A binder for this site on the gene transfer agent-like protein from Parvularcula faces a mixed surface. Its helices and loops set acidic and basic side chains among alanines, leucines and a proline. The problem is to cover the nonpolar patches without stripping charged groups of water and leaving them with no partner.

The target sequence is: MTLPAAWSLQVGLRAHLSADLDLATLLGTPSRLYDRVPDDAVFPLLTLGESRISPLDGDVKGMVHDVRINAFSRWGGRKEVRLLTDHLHTALHDRTFPIEGYRVVSSRFVFADLFRRPDGDTYQAVSRYRIVTSVA

The starting binder is an antibody Fv: VH: QVQLVQSGAEVKKPGASVKVSCKASGYTFTDYAMNWVRQAPGQGLEWMGNILRLLGITNYNEKFKNRVTMTRDTSTSTVYMELSSLRSEDTAVYYCARHEYLSLSYWGQGTLVTVSS VL: DIVMTQSPDSLAVSLGERATINCKSSQSLVDPKHGYLYLTWYQQKPGQPPKLLIYWGTFRFSGVPDRFSGSGSGTDFTLTISSLQAEDVAVYYCQNQQLFQATFGGGTKVEIK

Co-folded model of the target and the binder:
Amino acid sequence: MTLPAAWSLQVGLRAHLSADLDLATLLGTPSRLYDRVPDDAVFPLLTLGESRISPLDGDVKGMVHDVRINAFSRWGGRKEVRLLTDHLHTALHDRTFPIEGYRVVSSRFVFADLFRRPDGDTYQAVSRYRIVTSVA
Amino acid sequence: QVQLVQSGAEVKKPGASVKVSCKASGYTFTDYAMNWVRQAPGQGLEWMGNILRLLGITNYNEKFKNRVTMTRDTSTSTVYMELSSLRSEDTAVYYCARHEYLSLSYWGQGTLVTVSS
Amino acid sequence: DIVMTQSPDSLAVSLGERATINCKSSQSLVDPKHGYLYLTWYQQKPGQPPKLLIYWGTFRFSGVPDRFSGSGSGTDFTLTISSLQAEDVAVYYCQNQQLFQATFGGGTKVEIK
Repeated sequence: MTLPAAWSLQVGLRAHLSADLDLATLLGTPSRLYDRVPDDAVFPLLTLGESRISPLDGDVKGMVHDVRINAFSRWGGRKEVRLLTDHLHTALHDRTFPIEGYRVVSSRFVFADLFRRPDGDTYQAVSRYRIVTSVA
Repeated sequence: QVQLVQSGAEVKKPGASVKVSCKASGYTFTDYAMNWVRQAPGQGLEWMGNILRLLGITNYNEKFKNRVTMTRDTSTSTVYMELSSLRSEDTAVYYCARHEYLSLSYWGQGTLVTVSS
Repeated sequence: DIVMTQSPDSLAVSLGERATINCKSSQSLVDPKHGYLYLTWYQQKPGQPPKLLIYWGTFRFSGVPDRFSGSGSGTDFTLTISSLQAEDVAVYYCQNQQLFQATFGGGTKVEIK
């Protein structure tokens, strides 16, 4: 069973990130923001990874979303993937954005891991955000 | 409250330059891109360009690319727009506006620039 | 480049009646991944800067009265004022923001009949 707040957040988060002009300098138009890395991917790109959703401590109307966002780059070093991580941070940390039927109460950066992938050519950052929603 | 306060009206001769300032308050300056839009008397709105939030990358409307420069001072939360080689058709009200939601959420009060001989 | 065409150029509506303003884009403004519309509406009263009304096609900005609503699909968009008030006399602009370019419609002047 998919919770309505989880879907609304996914759609709104995608719209919010796709509308960010600073991210667009790297992700292009239309934005290279996907659910998974496409077969003939152009880099750099972002993916919206798996999310974990739980009730806000005793509030059945409030939800906590643990959101994973991946950045992938083939720039030849860590600079571009770090820059993507920095742009994500300024777009999401302590920011709210509109979603259908619900309200983003808070959005907090948790951590990011930056590493070189086994193929030797791709750098990845995995960023984690804790987003709290309530009924609108 | 979000507030954008622009510098005062200017009267210029053809061939001169003008530099308009826009001071932001009530929000974290580097969290939002800033745009410049102008409106000639009795006319519609014309986008001139923007300066982006984190790295200050500028993007200019091709029409103005060779005559416009947008800069900012993050320590004073101020954006500047300079237009050179002024002509009579550059007479307009110039607005700064904060980017949000692929829209312009808050606007300055406008700066009238009059170019006359 | 995207061209934004508004109609009508002017509109006279009786107090309390519905006003309908149209905007057409030369290209689809729908993002296929999230379905939101990259279409914005502004209100501008004489001697004032524009004021944001509707963003992403249908979302009212903070402080905008419920009588204002946006709708549309693909290339055809509508701003509706459900019950015109005296303070709604203004010029209304639609707008699309591409990544590095913004385009405004020509404006629609709304007056009381």

All structures and binding changes here are computed, not measured. Binder residues carry HC for the heavy chain or LC for the light chain, and residues without a prefix are the target's. Numbering runs sequentially along each chain. Each mutant is made from, and compared with, the parent, meaning the best design so far.

The first mutant combines HC L52F with LC K33E, F59G and F100W. In the parent, HC Leu52 rests on Leu21 and Asp22, LC Lys33 hydrogen-bonds to the backbone of Ser31 and Leu33, LC Phe59 covers Pro98, and LC Phe100 touches Thr25. The modelled interaction gets far weaker, and no reliable pose emerges. Crowding by larger rings, lost hydrogen bonds or the uncovering of Pro98 could each contribute.

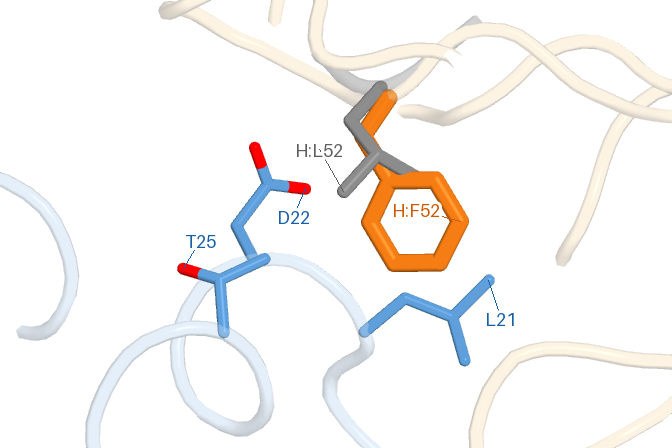
HC L52F is overlaid on the parent's pose, with the old side chain gray, the new one orange, and target residues Leu21, Asp22 and Thr25 blue. These views use one predicted model apiece and draw its polar contacts as dashes; the description keeps to bonds found in a majority of the models.

Now take HC L52Y, R53T, L55F and L102S. HC Leu52 lies on Leu21 and Asp22, HC Leu55 on Leu83, and HC Leu102 on Ala19. HC Arg53 forms salt bridges with Asp20 and Asp22 and hydrogen-bonds to Thr90 and the His87 backbone. This mutant is expected to be a much weaker binder. Its placement is uncertain, but threonine has neither the reach nor the charge to replace arginine at those aspartates.

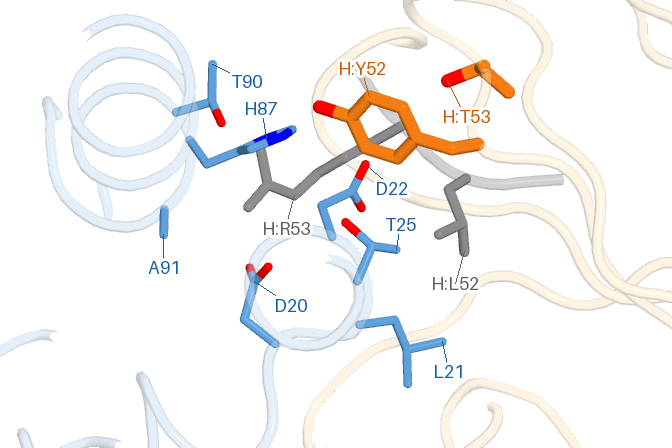
HC R53T and L52Y are overlaid on the parent's pose near Asp20, Leu21, Asp22 and His87.

Another mutant carries HC R53G and H99R with LC H34T and Y38Q. HC Arg53 pairs with the aspartates, HC His99 touches Leu21, LC His34 lies against Arg14 and Ala15, and LC Tyr38 grazes Ser18. The set is predicted to be very harmful. With no dependable pose, we can only infer that an arginine added elsewhere does not make up for what is removed.

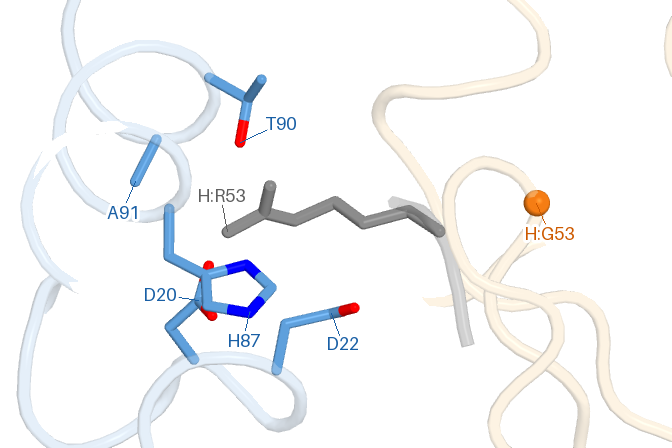
HC R53G is overlaid on the parent's pose beside Asp20, Asp22 and Thr90.

Consider HC Y101D with LC L99P. HC Tyr101 sits on Pro98, while LC Leu99 spans Leu21, Ala24 and Thr29. The pair is predicted to strengthen binding, and this mutant becomes the parent. HC Asp101 hydrogen-bonds to His16, and LC Pro99 keeps only Thr29. Elsewhere, LC Tyr36 gains a hydrogen bond to the Pro98 backbone, HC Leu54 reaches Thr90 and HC Ile57 reaches Thr25, though LC Trp56 leaves His16. A carboxylate suits histidine, and proline may stiffen its loop, but the two effects cannot be separated.

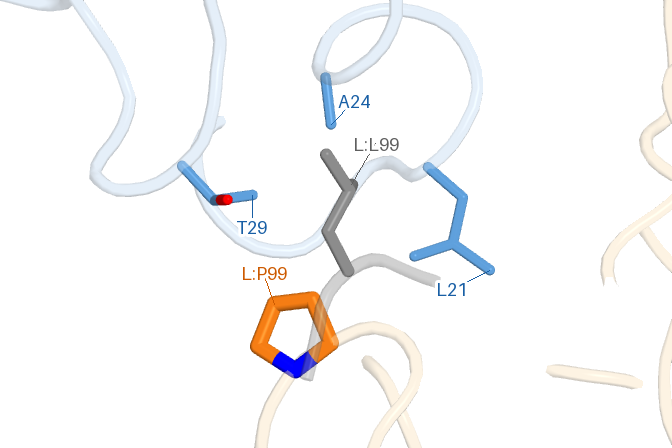
LC L99P is shown with Leu21, Ala24 and Thr29.

Next come HC D31Y and LC W56S. HC Asp31 touches Thr90 and makes a backbone hydrogen bond to Arg95, and LC Trp56 covers Ala15, Ala19 and Pro98. The modelled interaction gets weaker. HC Tyr31 preserves the old contacts, but LC Ser56 makes no lasting ones, and LC His34 and LC Tyr36 lose Ala15 and Val11, respectively. The likelier cause is the missing indole, since serine is too small and polar to cover that patch.

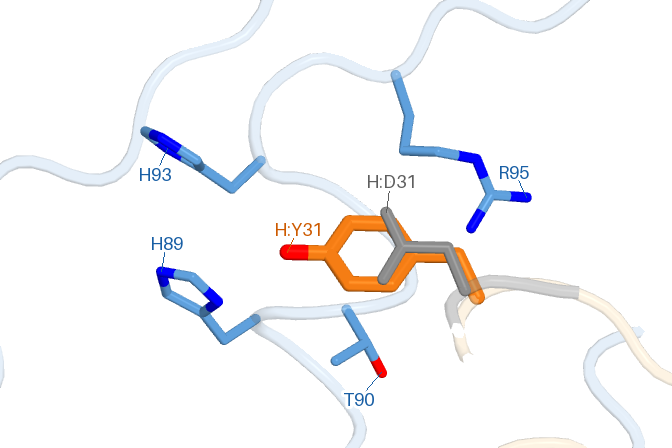
HC D31Y is shown with His89, Thr90, His93 and Arg95.

HC T30Y and R53N replace a threonine that only brushes Thr90 and the arginine that bridges Asp20 and Asp22. Together they are predicted to weaken binding greatly. No trustworthy pose results. Asparagine can donate hydrogen bonds, but it is short and neutral, so the salt bridges are presumably gone. The added tyrosine may also cost something.

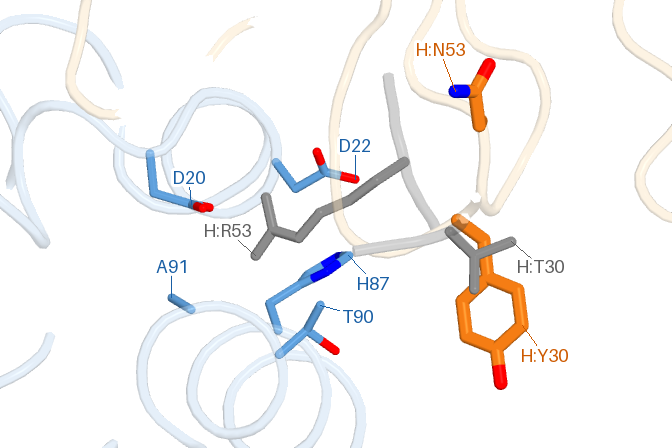
HC R53N and T30Y are overlaid on the parent's pose near Asp20, Asp22, His87 and Thr90.

The next mutant has HC L52K, R53Y and H99I plus LC H34W. The old HC residues surround the stretch from Asp20 to Asp22, and LC His34 touches Arg14 and Ala15. We should expect a far weaker binder, and its contacts cannot be assigned. Moving the positive charge one position along probably puts it against nonpolar Leu21 and serves the aspartates poorly.

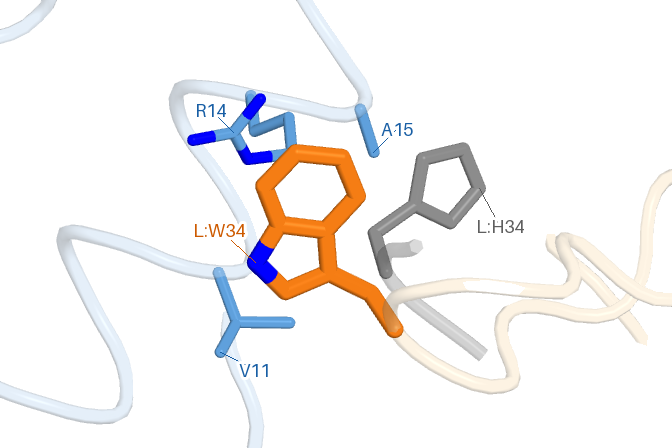
LC H34W is overlaid on the parent's pose with Val11, Arg14 and Ala15.

LC H34W now appears with HC D101S. The parent's LC His34 contacts Arg14 and Ala15, and its HC Asp101 hydrogen-bonds to His16. These swaps are predicted to be harmful. HC Ser101 keeps the hydrogen bond, while LC Trp34 meets Trp7, Val11 and Arg14 but leaves Ala15. HC Leu54 loses Thr90, and HC Ile57 loses Thr25. A hydroxyl may be a poorer partner for His16 than a carboxylate, or the bulky indole may shift the binder.

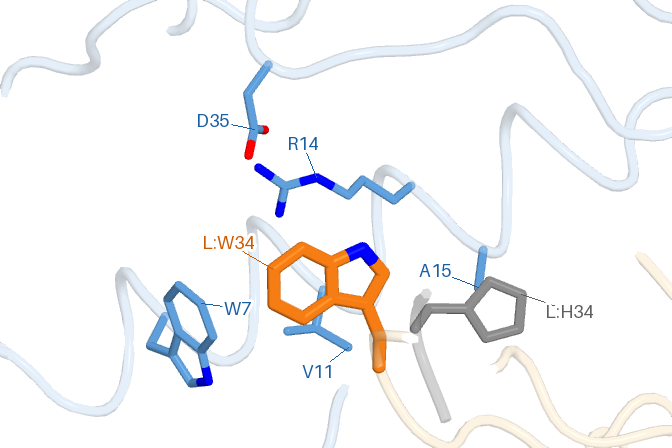
LC H34W is shown among Trp7, Val11, Arg14, Ala15 and Asp35.

Turn to HC N50V, L54K and D101T with LC F59W. HC Asn50 grazes Leu21, and HC Leu54 lies on His87 and Thr90 with its backbone bonded to Asp22. HC Asp101 engages His16, and LC Phe59 covers Pro98, Ile99 and Glu100. The result is a weaker modelled interaction. HC Val50 settles on Leu21, and HC Lys54 and LC Trp59 retain the old packing. However, the backbones of HC 53 and 54 no longer hydrogen-bond to Asp22, and HC Thr101 merely touches His16. Extra packing apparently does not repay these polar losses.

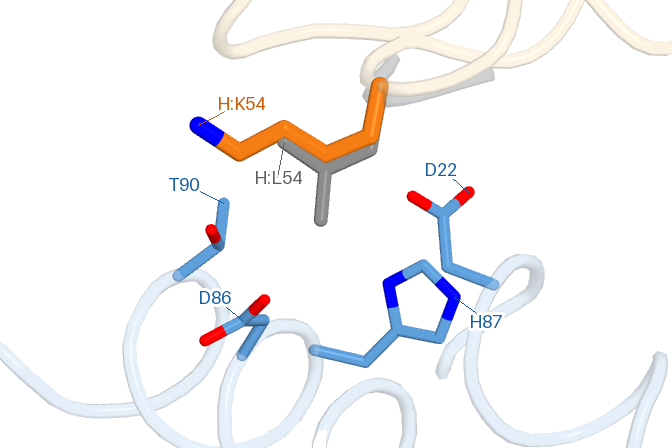
HC L54K is shown with Asp22, Asp86, His87 and Thr90.

Now HC R53G and H99R join LC K33E and P99G. In the parent, HC Arg53 holds the aspartates, HC His99 meets Leu21, LC Lys33 sits near the similarly charged Arg14, and LC Pro99 touches Thr29. The combination is predicted to weaken binding sharply. The binder adopts a different pose, in which HC Arg99 forms a salt bridge with Asp113 and HC Gly53 has no stable partner. LC Glu33 and LC Gly99 only skim Val37 and Asp113, respectively. A new salt bridge seems a poor exchange for the original network.

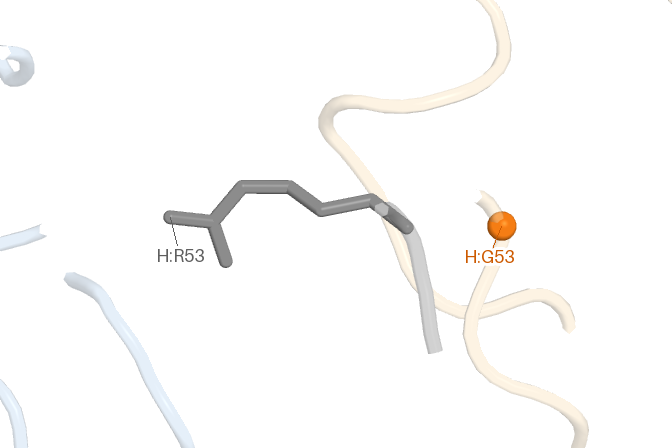
HC R53G is shown with the parent overlaid on the mutant's pose and no target residue close enough to draw.

Take HC Y32W and R53S with LC K33I and H34D. HC Tyr32 leans on Arg95, HC Arg53 pairs with Asp20 and Asp22, and both LC residues neighbor Arg14. This is expected to be a much weaker binder. No pose is secure enough to read, but any relief of repulsion near Arg14 appears outweighed, plausibly by the loss of HC Arg53.

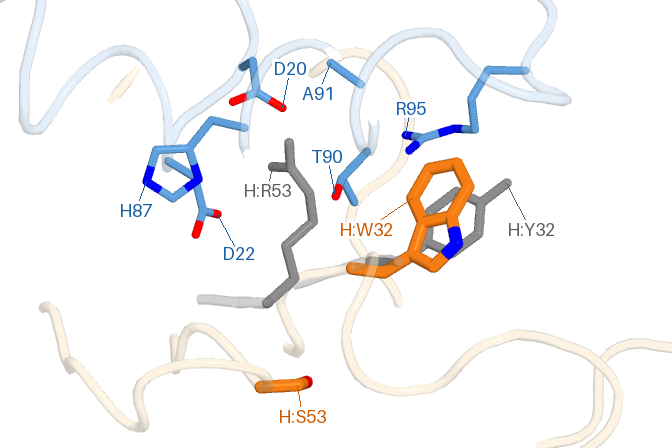
HC R53S and Y32W are overlaid on the parent's pose near Asp20, Asp22, Thr90 and Arg95.

Another set is HC D31G, L55V and L102I with LC F100W. HC Asp31 contacts Thr90 and Arg95, HC Leu55 touches Leu83, HC Leu102 lies on Ala19 and Leu21, and LC Phe100 on Leu21 and Ala24. The modelled interaction gets stronger, so all four swaps pass into the parent. HC Gly31 keeps the backbone bond to Arg95, which needs no side chain. HC Val55 and HC Ile102 hardly reach the target, LC Trp100 rests on Ala24, and HC Asp101 now also packs against His16. Most of the swapped positions touch less than before, so the contacts do not readily explain the gain.

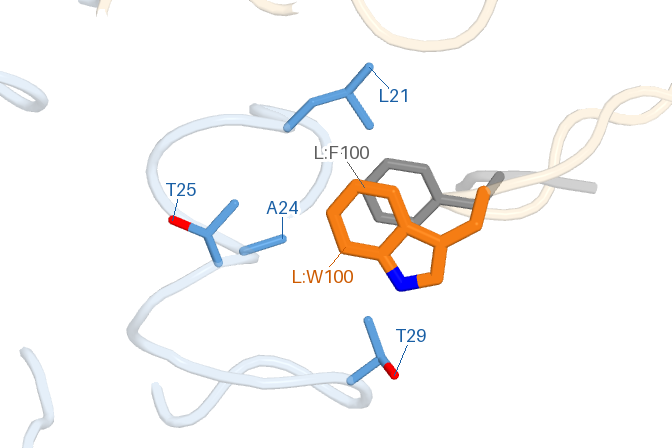
LC F100W is shown with Leu21, Ala24, Thr25 and Thr29.

HC R53G and H99Y change the arginine at Asp20 and Asp22 and the histidine on Leu21. The pair is predicted to be severely harmful, leaving no credible pose. Glycine offers the aspartates no countercharge, and tyrosine may be too large beside Leu21.

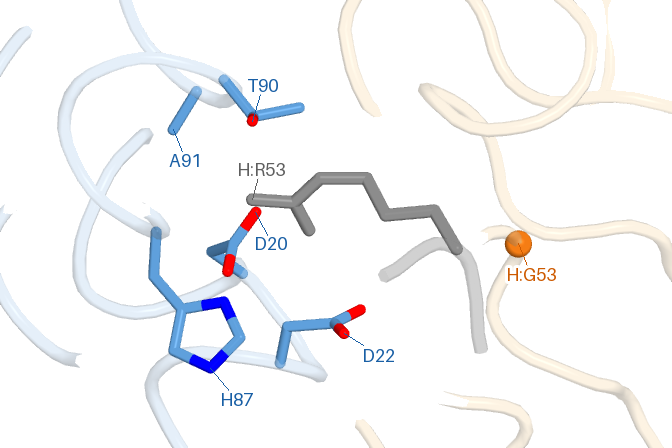
HC R53G is overlaid on the parent's pose with Asp20, Asp22, His87, Thr90 and Ala91.

Consider HC V55L with LC H34T. HC Val55 grazes Asp22 and His87, and LC His34 lies on Arg14 and Ala15. The swaps are predicted to be harmless but bring no clear gain, so the parent stays. HC Leu55 remains marginal, while LC Thr34 keeps the histidine's partners and adds Val11. Unless their effects cancel, both positions seem to tolerate modest changes.

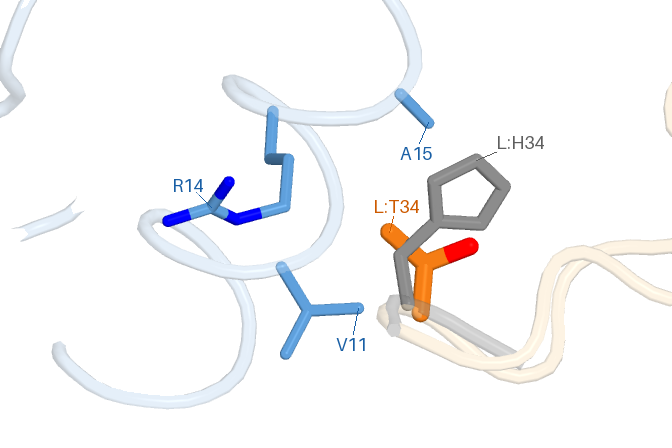
LC H34T is shown with Val11, Arg14 and Ala15.

Now combine HC N50Y with LC Y55L, W56L and P99I. HC Asn50 brushes Leu21, LC Tyr55 touches Pro98, LC Trp56 spans Ala15, Ala19 and Pro98, and LC Pro99 meets Thr29. The modelled interaction becomes much weaker. HC Tyr50 contacts Leu21, and LC Ile99 covers Leu21, Ala24 and Thr29. Both new leucines still reach Pro98, but LC Leu56 misses the alanines, and LC Tyr36 loses its bond to the Pro98 backbone. Flat aromatic rings often suit proline, and their removal may outweigh the added packing.

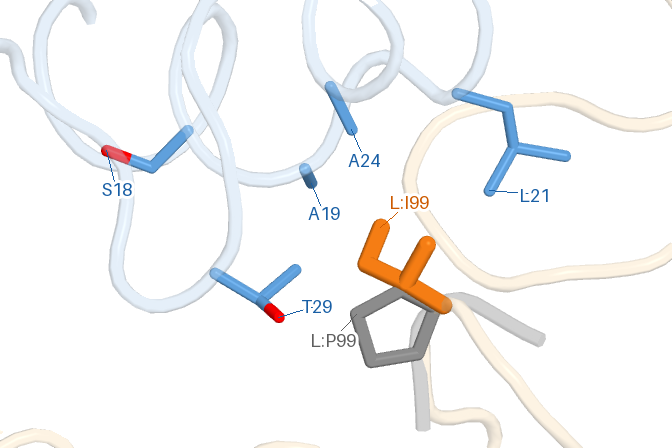
LC P99I is shown with Ser18, Ala19, Leu21, Ala24 and Thr29.

The best design carries HC D31G, L55V, Y101D and L102I with LC L99P and F100W. It is expected to be a far stronger binder than the start, and its interface is predicted with confidence.

Its sequence is: VH: QVQLVQSGAEVKKPGASVKVSCKASGYTFTGYAMNWVRQAPGQGLEWMGNILRLVGITNYNEKFKNRVTMTRDTSTSTVYMELSSLRSEDTAVYYCARHEDISLSYWGQGTLVTVSS VL: DIVMTQSPDSLAVSLGERATINCKSSQSLVDPKHGYLYLTWYQQKPGQPPKLLIYWGTFRFSGVPDRFSGSGSGTDFTLTISSLQAEDVAVYYCQNQQPWQATFGGGTKVEIK

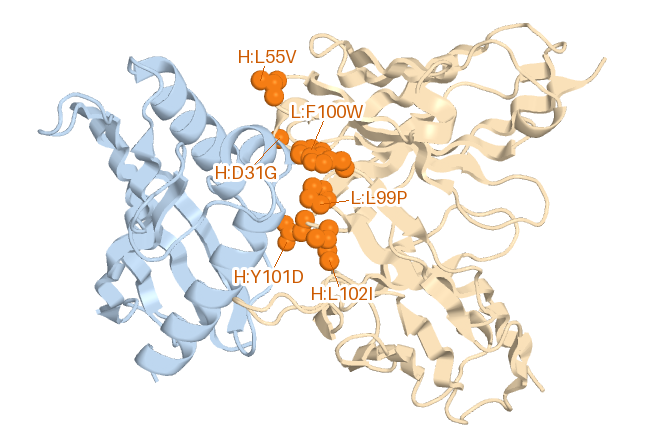
The whole final complex shows the target in pale blue, the binder in pale orange, and side chains that differ from the start as orange spheres.

The predictions favor, above all, arginine at HC 53, with the charge and reach to engage Asp20, Asp22 and the His87 backbone. Every mutant lacking it is predicted to bind far more weakly, although it is never swapped alone. Around it, the favored designs keep HC Leu52 and HC His99 against Leu21, and HC Leu54 on His87 and Thr90 with its backbone bonded to Asp22.

They also keep aromatic side chains at LC 36, 55, 56 and 59 around Pro98, with LC Trp56 extending over Ala15 and Ala19. Aspartate at HC 101, facing His16, is favored together with proline at LC 99. HC 31, HC 55 and LC 34 appear to allow more freedom. On this evidence, avoid removing or relocating the charge at HC 53, shrinking the aromatic cover over Pro98, or trading the hydrogen bonds to Asp22 and His16 for extra nonpolar contact.